Researcher: The target is part of translation initiation factor IF-3 from Lactobacillales: MTHKEQPQQQQDLINDRIRAREVRLITDDGDQGIMPKAEAQAIADEQELDLVLVQANAKPPVAKIMDYGKLRIRLYTI

The starting binder is a nanobody, numbered sequentially along its chain: EVQLVESGGGLVQAGGSLRLSCVASGITSGLDNMAWYRQPPGNERDWVATIYGNILVYADSVKGRFTVSRDNAKNTLYLQMNSLEPEDTATYYCWDYNNQIWGQGTLVTVSS

Structure prediction before any mutation:
């Protein structure tokens, strides 16, 4: 058994793949607290960034807003 | 002591408009991160709209009909509600993320 799949893939923990109804949102401005996933997602979308679960097993899951996994960030991050 | 007081609720016919106010008192940091939520009768509290810094975001059910804004000189958060529908009937609350407090709520009833 030299290969094993992680139970929770990073691709399944982003944006519309997030199934949680609420998340704890942490931003550069600090801990924004628990909010509906839809609210956190809207804040990320308005910044043209991604909502990403960084602690998926927390209750509620902890999320951050970031440019997830991009090899090349568009010059919209100013 | 920080307090939030909502006002402007009432009875309105479908298709009508209301403007809600949330006056903050005792605030030392301004109205940077604020939201409107609502609780329909017998239901859970639902997100309506948020100001996060200069970012304005809305729940899909109200986008295009509701506008959130603030007047920092008056320490007041506003919710302009247009094209009201019976499904908008709820107690509306403002929420301050920085101080982690709710207002008392203001009742909006939309009749057909």
């Amino acid at each position: 058994m030299t290969h094993k799949e992680q139970p929770q893939q990073q691709q399944d923990l982003i944006n519309d793949r997030i199934r949680a109804r609420e998340v704890r949102l942490i931003t550069d401005d600090g801990d924004q607290g628990i909010m509906p996933k839809a609210e956190a997602q809207a804040i990320a979308d308005e910044q043209e960034l991604d909502l990403v679960l960084v602690q998926a097993n927390a209750k509620p899951p902890v999320a951050k807003i970031m440019d997830y996994g991009k090899l090349r960030i568009r010059l919209y991050t100013i | 002591e920080v307090q939030l007081v909502e006002s402007g609720g009432g009875l309105v016919q479908a298709g009508g408009s209301l403007r809600l106010s949330c006056v903050a008192s005792g605030i030392t940091s301004g109205l940077d991160n604020m939201a409107w939520y609502r609780q329909p009768p017998g239901n859970e509290r639902d997100w309506v709209a948020t100001i996060y810094g200069n970012i304005l975001v809305y729940a899909d059910s109200v986008k295009g009909r509701f506008t959130v804004s603030r007047d920092n000189a008056k320490n007041t958060l506003y919710l302009q509600m247009n094209s009201l529908e019976p499904e908008d009937t709820a107690t509306y609350y403002c929420w301050d993320y920085n101080n982690q407090i709710w207002g008392q709520g203001t009742l909006v009833t939309v009749s057909s």

What does the site look like?

Modeller: On the target, a helix presents Ala38, Glu39, Ala42, Ile43, Glu46 and Gln47, beside strand residues Gln32, Met35 and Pro36 and loop residues Arg21, Thr27 and Asp29. The nanobody uses all three CDR loops plus its framework, where Tyr37 hydrogen-bonds to the target's Glu39, Trp47 lies against the helix, and Glu44 forms a salt bridge with the target's Arg21. All structures and outcomes here are computed, not measured.

Researcher: The first trial swaps the binder's Tyr52 to Ala and Leu56 to Val in CDR2, and Tyr97 to Phe in CDR3. What happens?

Modeller: The modelled interaction gets much weaker, with no reliable pose. Alanine removes a ring that covers the target's Thr27, Gln32 and Ile43, and phenylalanine lacks the hydroxyl for Tyr97's hydrogen bond to Glu39. Leu56 only grazes the target. No single swap can be blamed.

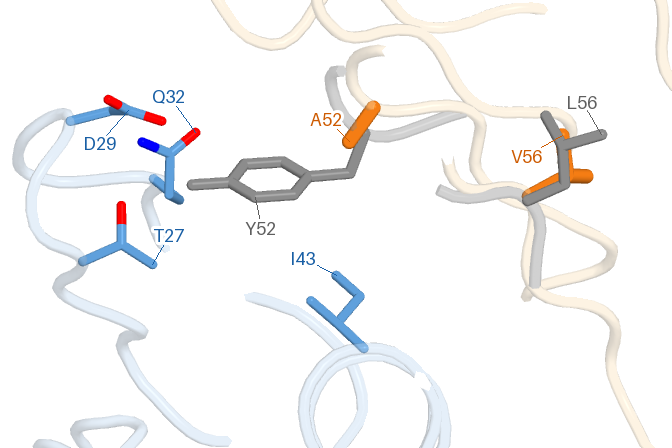
Tyr52 to Ala and Leu56 to Val, overlaid on the earlier pose near Thr27, Asp29, Gln32 and Ile43, with old side chains gray, new ones orange and target residues blue. Here and below, any dashes link polar atoms that lie close in one sampled model; the text follows the consensus of the predictions, so the two can differ.

Researcher: What about Tyr52 to Phe alone?

Modeller: Predicted binding is about unchanged. Hydrogen bonds to the target's Thr27 and Asp29 go, but the ring still rests on Thr27, Gln32 and Ile43, suggesting that the hydroxyl adds little. The starting sequence remains the working design.

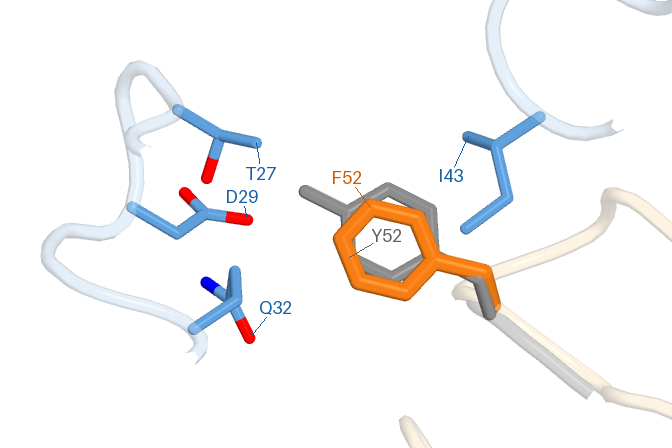
Tyr52 to Phe beside the target's Thr27, Asp29, Gln32 and Ile43.

Researcher: And Val57 to Met, in CDR2?

Modeller: That is predicted to destabilize the complex severely. Valine nestles against the target's Ala42, Ile43 and Glu46, whereas the variant has no dependable placement. Methionine may be too long for that spot.

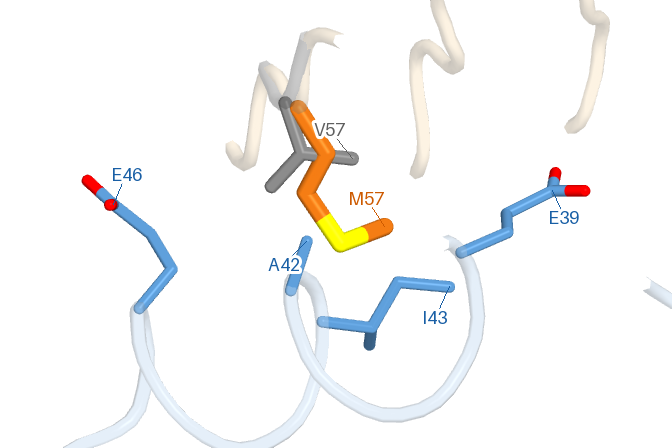
Val57 to Met, overlaid on the earlier pose near the target's Ala42, Ile43 and Glu46.

Researcher: Suppose Ala35 to Ile in CDR1 comes with Tyr52 to Val, Val57 to Leu and Tyr97 to Val.

Modeller: The variant is predicted to bind far more weakly, and its position is uncertain. Two contacting rings disappear, while side chains grow at 35, near the target's Glu39, and at 57, against the helix. Either lost packing or crowding could be responsible.

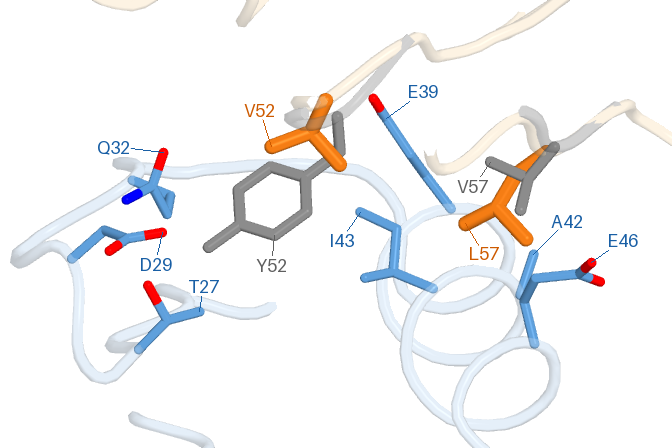
Tyr52 to Val and Val57 to Leu, overlaid on the earlier pose near the target's Gln32, Ala42 and Ile43.

Researcher: How does Ile55 to Ala fare, in CDR2?

Modeller: The modelled interaction holds about steady. Isoleucine touches the target's Glu46 and Gln47, while alanine reaches only Glu46. A large hydrophobic group seems to earn little against these polar residues. The working design stays the same.

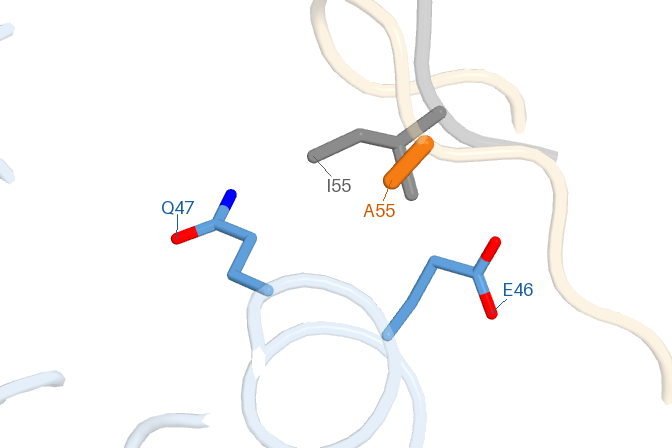
Ile55 to Ala beside the target's Glu46 and Gln47.

Researcher: Next come Thr28 to Gly and Asn33 to Arg in CDR1, with Tyr52 to Phe and Asn54 to Gly in CDR2.

Modeller: Together they are predicted to stabilize the complex, and this becomes the working design. Arg33 keeps asparagine's hydrogen bond to the target's Gln32 and also lies against Asp29, forming a salt bridge. Phe52 retains the ring contacts, and positions 28 and 54 make no lasting contact before or after. The new charge pair is a plausible cause, though this trial doesn't isolate it.

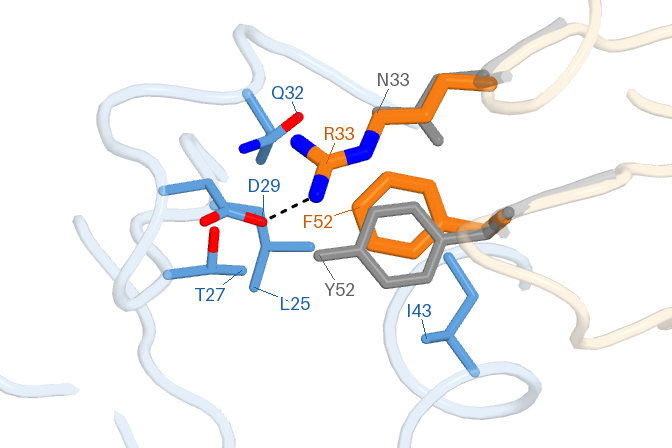
Tyr52 to Phe and Asn33 to Arg near the target's Thr27, Asp29, Gln32 and Ile43.

Researcher: What does Ile55 to Ala do in this background?

Modeller: It leaves predicted binding much as it was and isn't kept. Contact with the target's Gln47 again goes while Glu46 is retained, so the Gln47 contact looks dispensable.

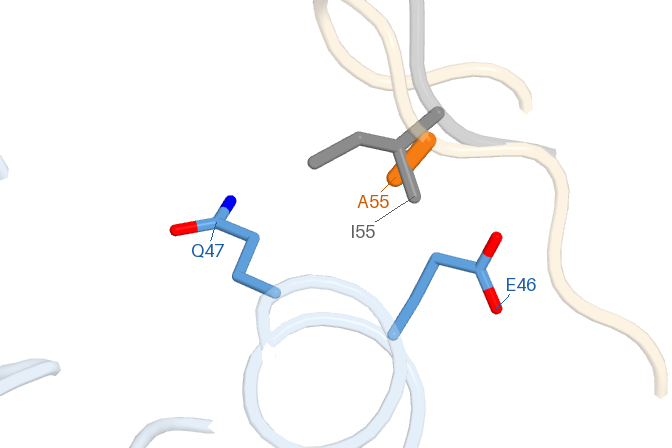
Ile55 to Ala with the target's Glu46 and Gln47.

Researcher: And Tyr97 to Ile?

Modeller: The modelled interaction gets stronger, so Ile97 joins the working design. Tyrosine lies on the target's Met35 and hydrogen-bonds to Glu39; isoleucine gives up both and leans on Gln32. A compact, branched side chain may fit better there, and Glu39 still has partners in the binder's Tyr37 and Thr50.

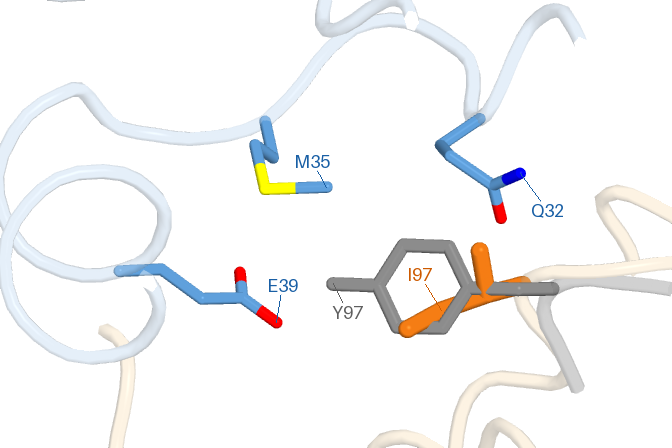
Tyr97 to Ile among the target's Gln32, Met35 and Glu39.

Researcher: With Ile97 in place, what about Ile55 to Ala?

Modeller: The predicted stability is essentially the same, and Ile55 stays. The shorter side chain still meets the target's Glu46 and lets go of Gln47 at no evident cost.

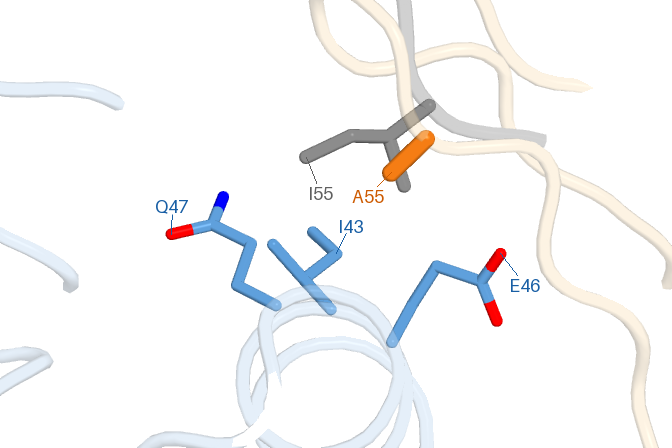
Ile55 to Ala near the target's Ile43, Glu46 and Gln47.

Researcher: What follows from Thr50 to Lys, in CDR2?

Modeller: Much weaker binding is predicted, without a trustworthy pose. Threonine sits against the target's Glu39 and hydrogen-bonds to it. Lysine offers a complementary charge, but there is probably too little room for its length.

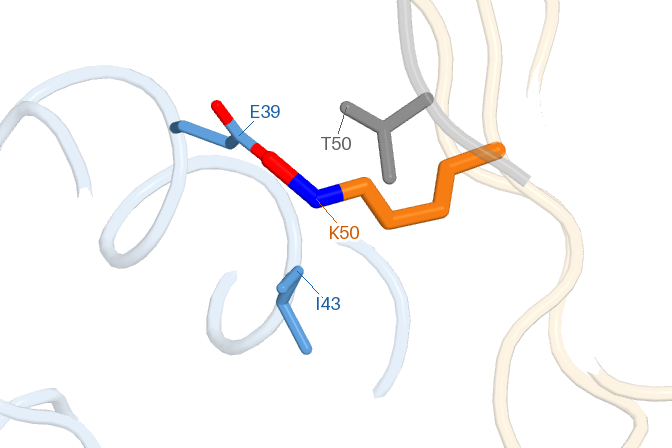
Thr50 to Lys beside the target's Glu39 and Ile43.

Researcher: Take Arg33 to Thr together with Ile97 to His and Gln100 to Asn, both in CDR3.

Modeller: These swaps are predicted to destabilize the complex greatly, leaving its arrangement unresolved. All three original residues meet the target's Gln32, Gln100 only faintly, and threonine cannot make a salt bridge to Asp29. Disturbing that whole patch may explain the loss.

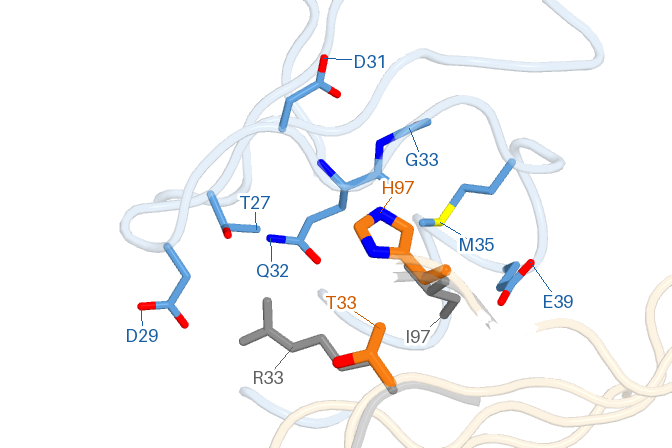
Ile97 to His and Arg33 to Thr, overlaid on the earlier pose near the target's Asp29, Gln32 and Met35.

Researcher: How about Arg33 to Lys, Ala35 to Pro, Thr50 to Pro and Phe52 to Arg?

Modeller: The modelled interaction weakens sharply, and no convincing pose emerges. Lysine keeps the charge at 33, but prolines can distort the nanobody's strands, Thr50's hydroxyl is gone, and arginine puts a charge where a ring covered the target's Ile43. Their effects can't be separated.

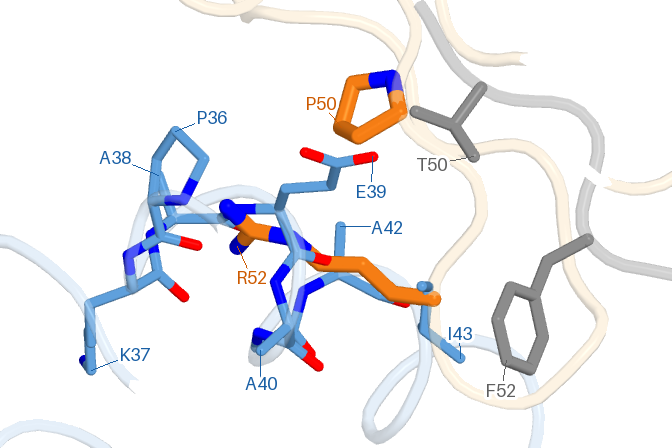
Phe52 to Arg and Thr50 to Pro, overlaid on the earlier pose along the target's Pro36 to Ile43.

Researcher: And Arg33 to Ser, Thr50 to Met and Ile97 to Ser?

Modeller: This combination is predicted to bind far more weakly, with no settled placement. It removes the groups that pair with the target's Asp29 and Glu39 and shrinks the side chain against Gln32. Any of these could contribute.

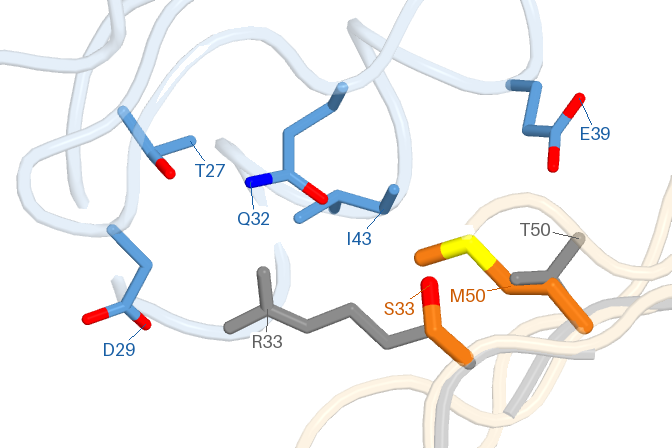
Thr50 to Met and Arg33 to Ser, overlaid on the earlier pose near the target's Asp29, Gln32 and Glu39.

Researcher: What does Arg33 to Asn do by itself?

Modeller: Restoring the original residue makes the modelled interaction much weaker. Arginine's salt bridge to the target's Asp29 and hydrogen bond to Gln32 give way to a mere brush with Gln32. This isolates position 33 and suggests that reach and positive charge matter.

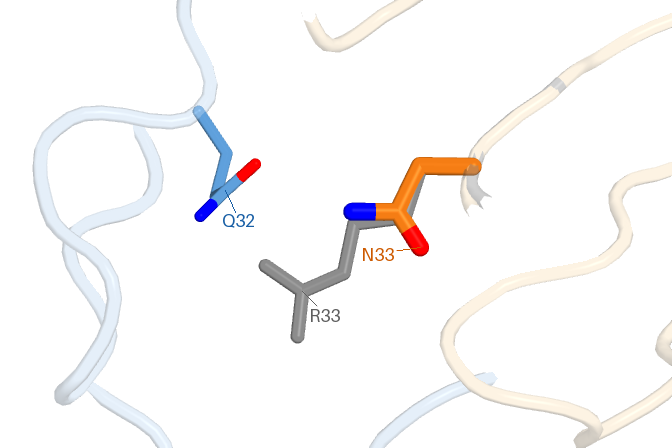
Arg33 to Asn beside the target's Gln32, with the earlier binder overlaid on the new pose.

Researcher: And Arg33 to Pro?

Modeller: A large destabilization is predicted. Proline also only skims the target's Gln32 and offers Asp29 nothing. It may strain the backbone too, but the missing salt bridge is what it shares with asparagine.

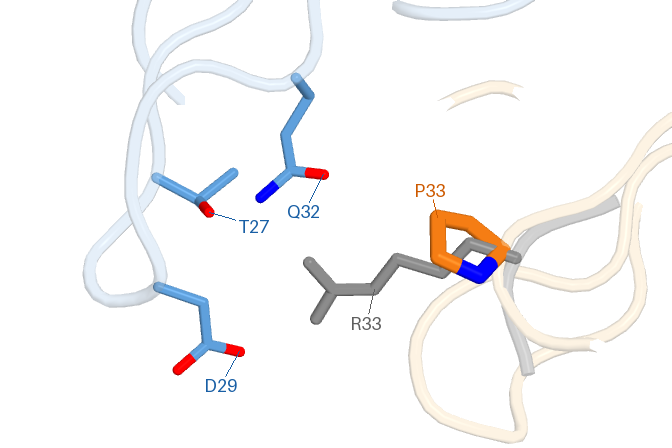
Arg33 to Pro near the target's Thr27, Asp29 and Gln32.

Researcher: What happens with Ile97 to Val?

Modeller: It is predicted to bind more weakly. One carbon shorter, valine hardly reaches the target's Gln32, and the binder's Arg33 also loses its close packing with Asp29 and Gln32. Isoleucine may help hold that cluster together, so it stays.

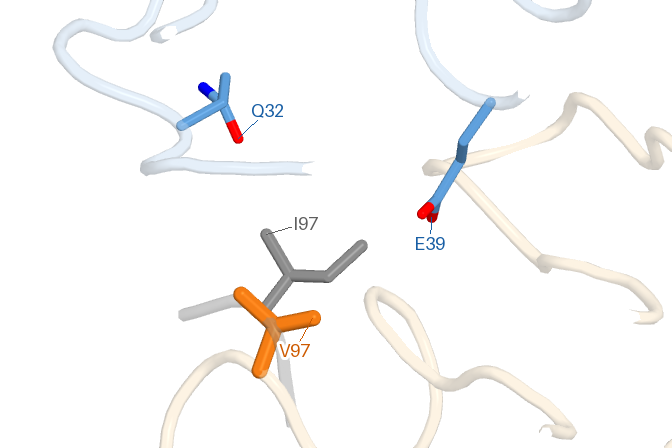
Ile97 to Val near the target's Gln32 and Glu39.

Researcher: Consider Arg33 to Lys, Ile55 to Ala and Leu56 to Pro together.

Modeller: The modelled interaction gets stronger, making this the working design. Lys33 keeps the salt bridge to the target's Asp29 but drops arginine's other contacts. Ala55 stays against Glu46 and gains a hydrogen bond to it involving the backbone, while Pro56 makes no persistent contact. The binder's Thr50 now touches the target's Ile43 as Val57 leaves it, and Gln100 hydrogen-bonds to the backbone of the target's Gln32. Proline might reshape CDR2, but none of the swaps can take sole credit.

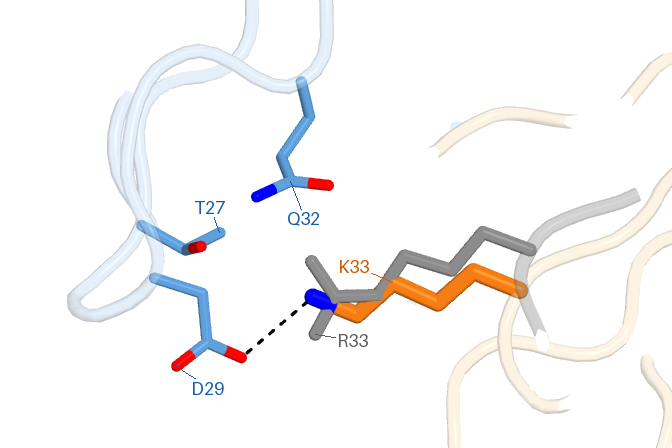
Arg33 to Lys near the target's Thr27, Asp29 and Gln32.

Researcher: What about Thr50 to Lys, Phe52 to Ser and Gly54 to Phe?

Modeller: They are predicted to destabilize the complex heavily, and no credible pose remains. Lysine at 50 already fared poorly alone, serine removes the ring over the target's Thr27, Gln32 and Ile43, and phenylalanine adds bulk where glycine just grazes Glu46. None is kept.

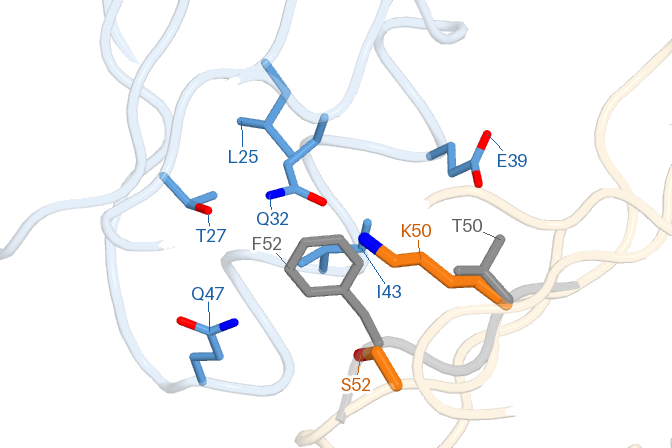
Thr50 to Lys and Phe52 to Ser, overlaid on the earlier pose near the target's Thr27, Gln32, Glu39 and Ile43.

Researcher: Which design comes out best overall?

Modeller: The one carrying Gly28, Lys33, Phe52, Gly54, Ala55, Pro56 and Ile97. It has a confidently modelled interface and is predicted to bind far more tightly than the start: EVQLVESGGGLVQAGGSLRLSCVASGIGSGLDKMAWYRQPPGNERDWVATIFGGAPVYADSVKGRFTVSRDNAKNTLYLQMNSLEPEDTATYYCWDINNQIWGQGTLVTVSS

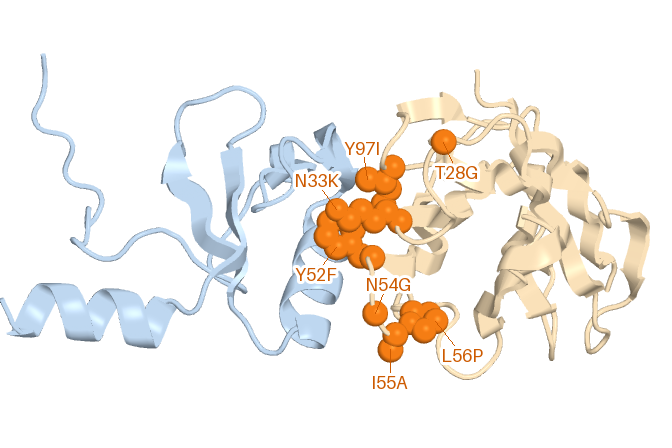
The final complex, with the target pale blue, the binder pale orange and side chains that differ from the start as orange spheres.

Researcher: So what does this target want from a binder?

Modeller: The predictions favor a long, positive side chain at binder position 33, arginine or lysine, facing the target's Asp29. They favor isoleucine over tyrosine or valine at 97, against Gln32, and compact residues on the helix: Thr50 at Glu39 and Val57 at Ala42 and Glu46. An aromatic ring at 52 appears useful, with or without a hydroxyl, although it was only ever removed alongside other swaps. Alanine suffices at 55. Framework residues Tyr37, Glu44 and Trp47 also carry the interface, but were never varied.

The swaps to avoid are short, uncharged residues at 33, lysine at 50 and methionine at 57. Matching the target's charge seems to help only where the side chain also fits.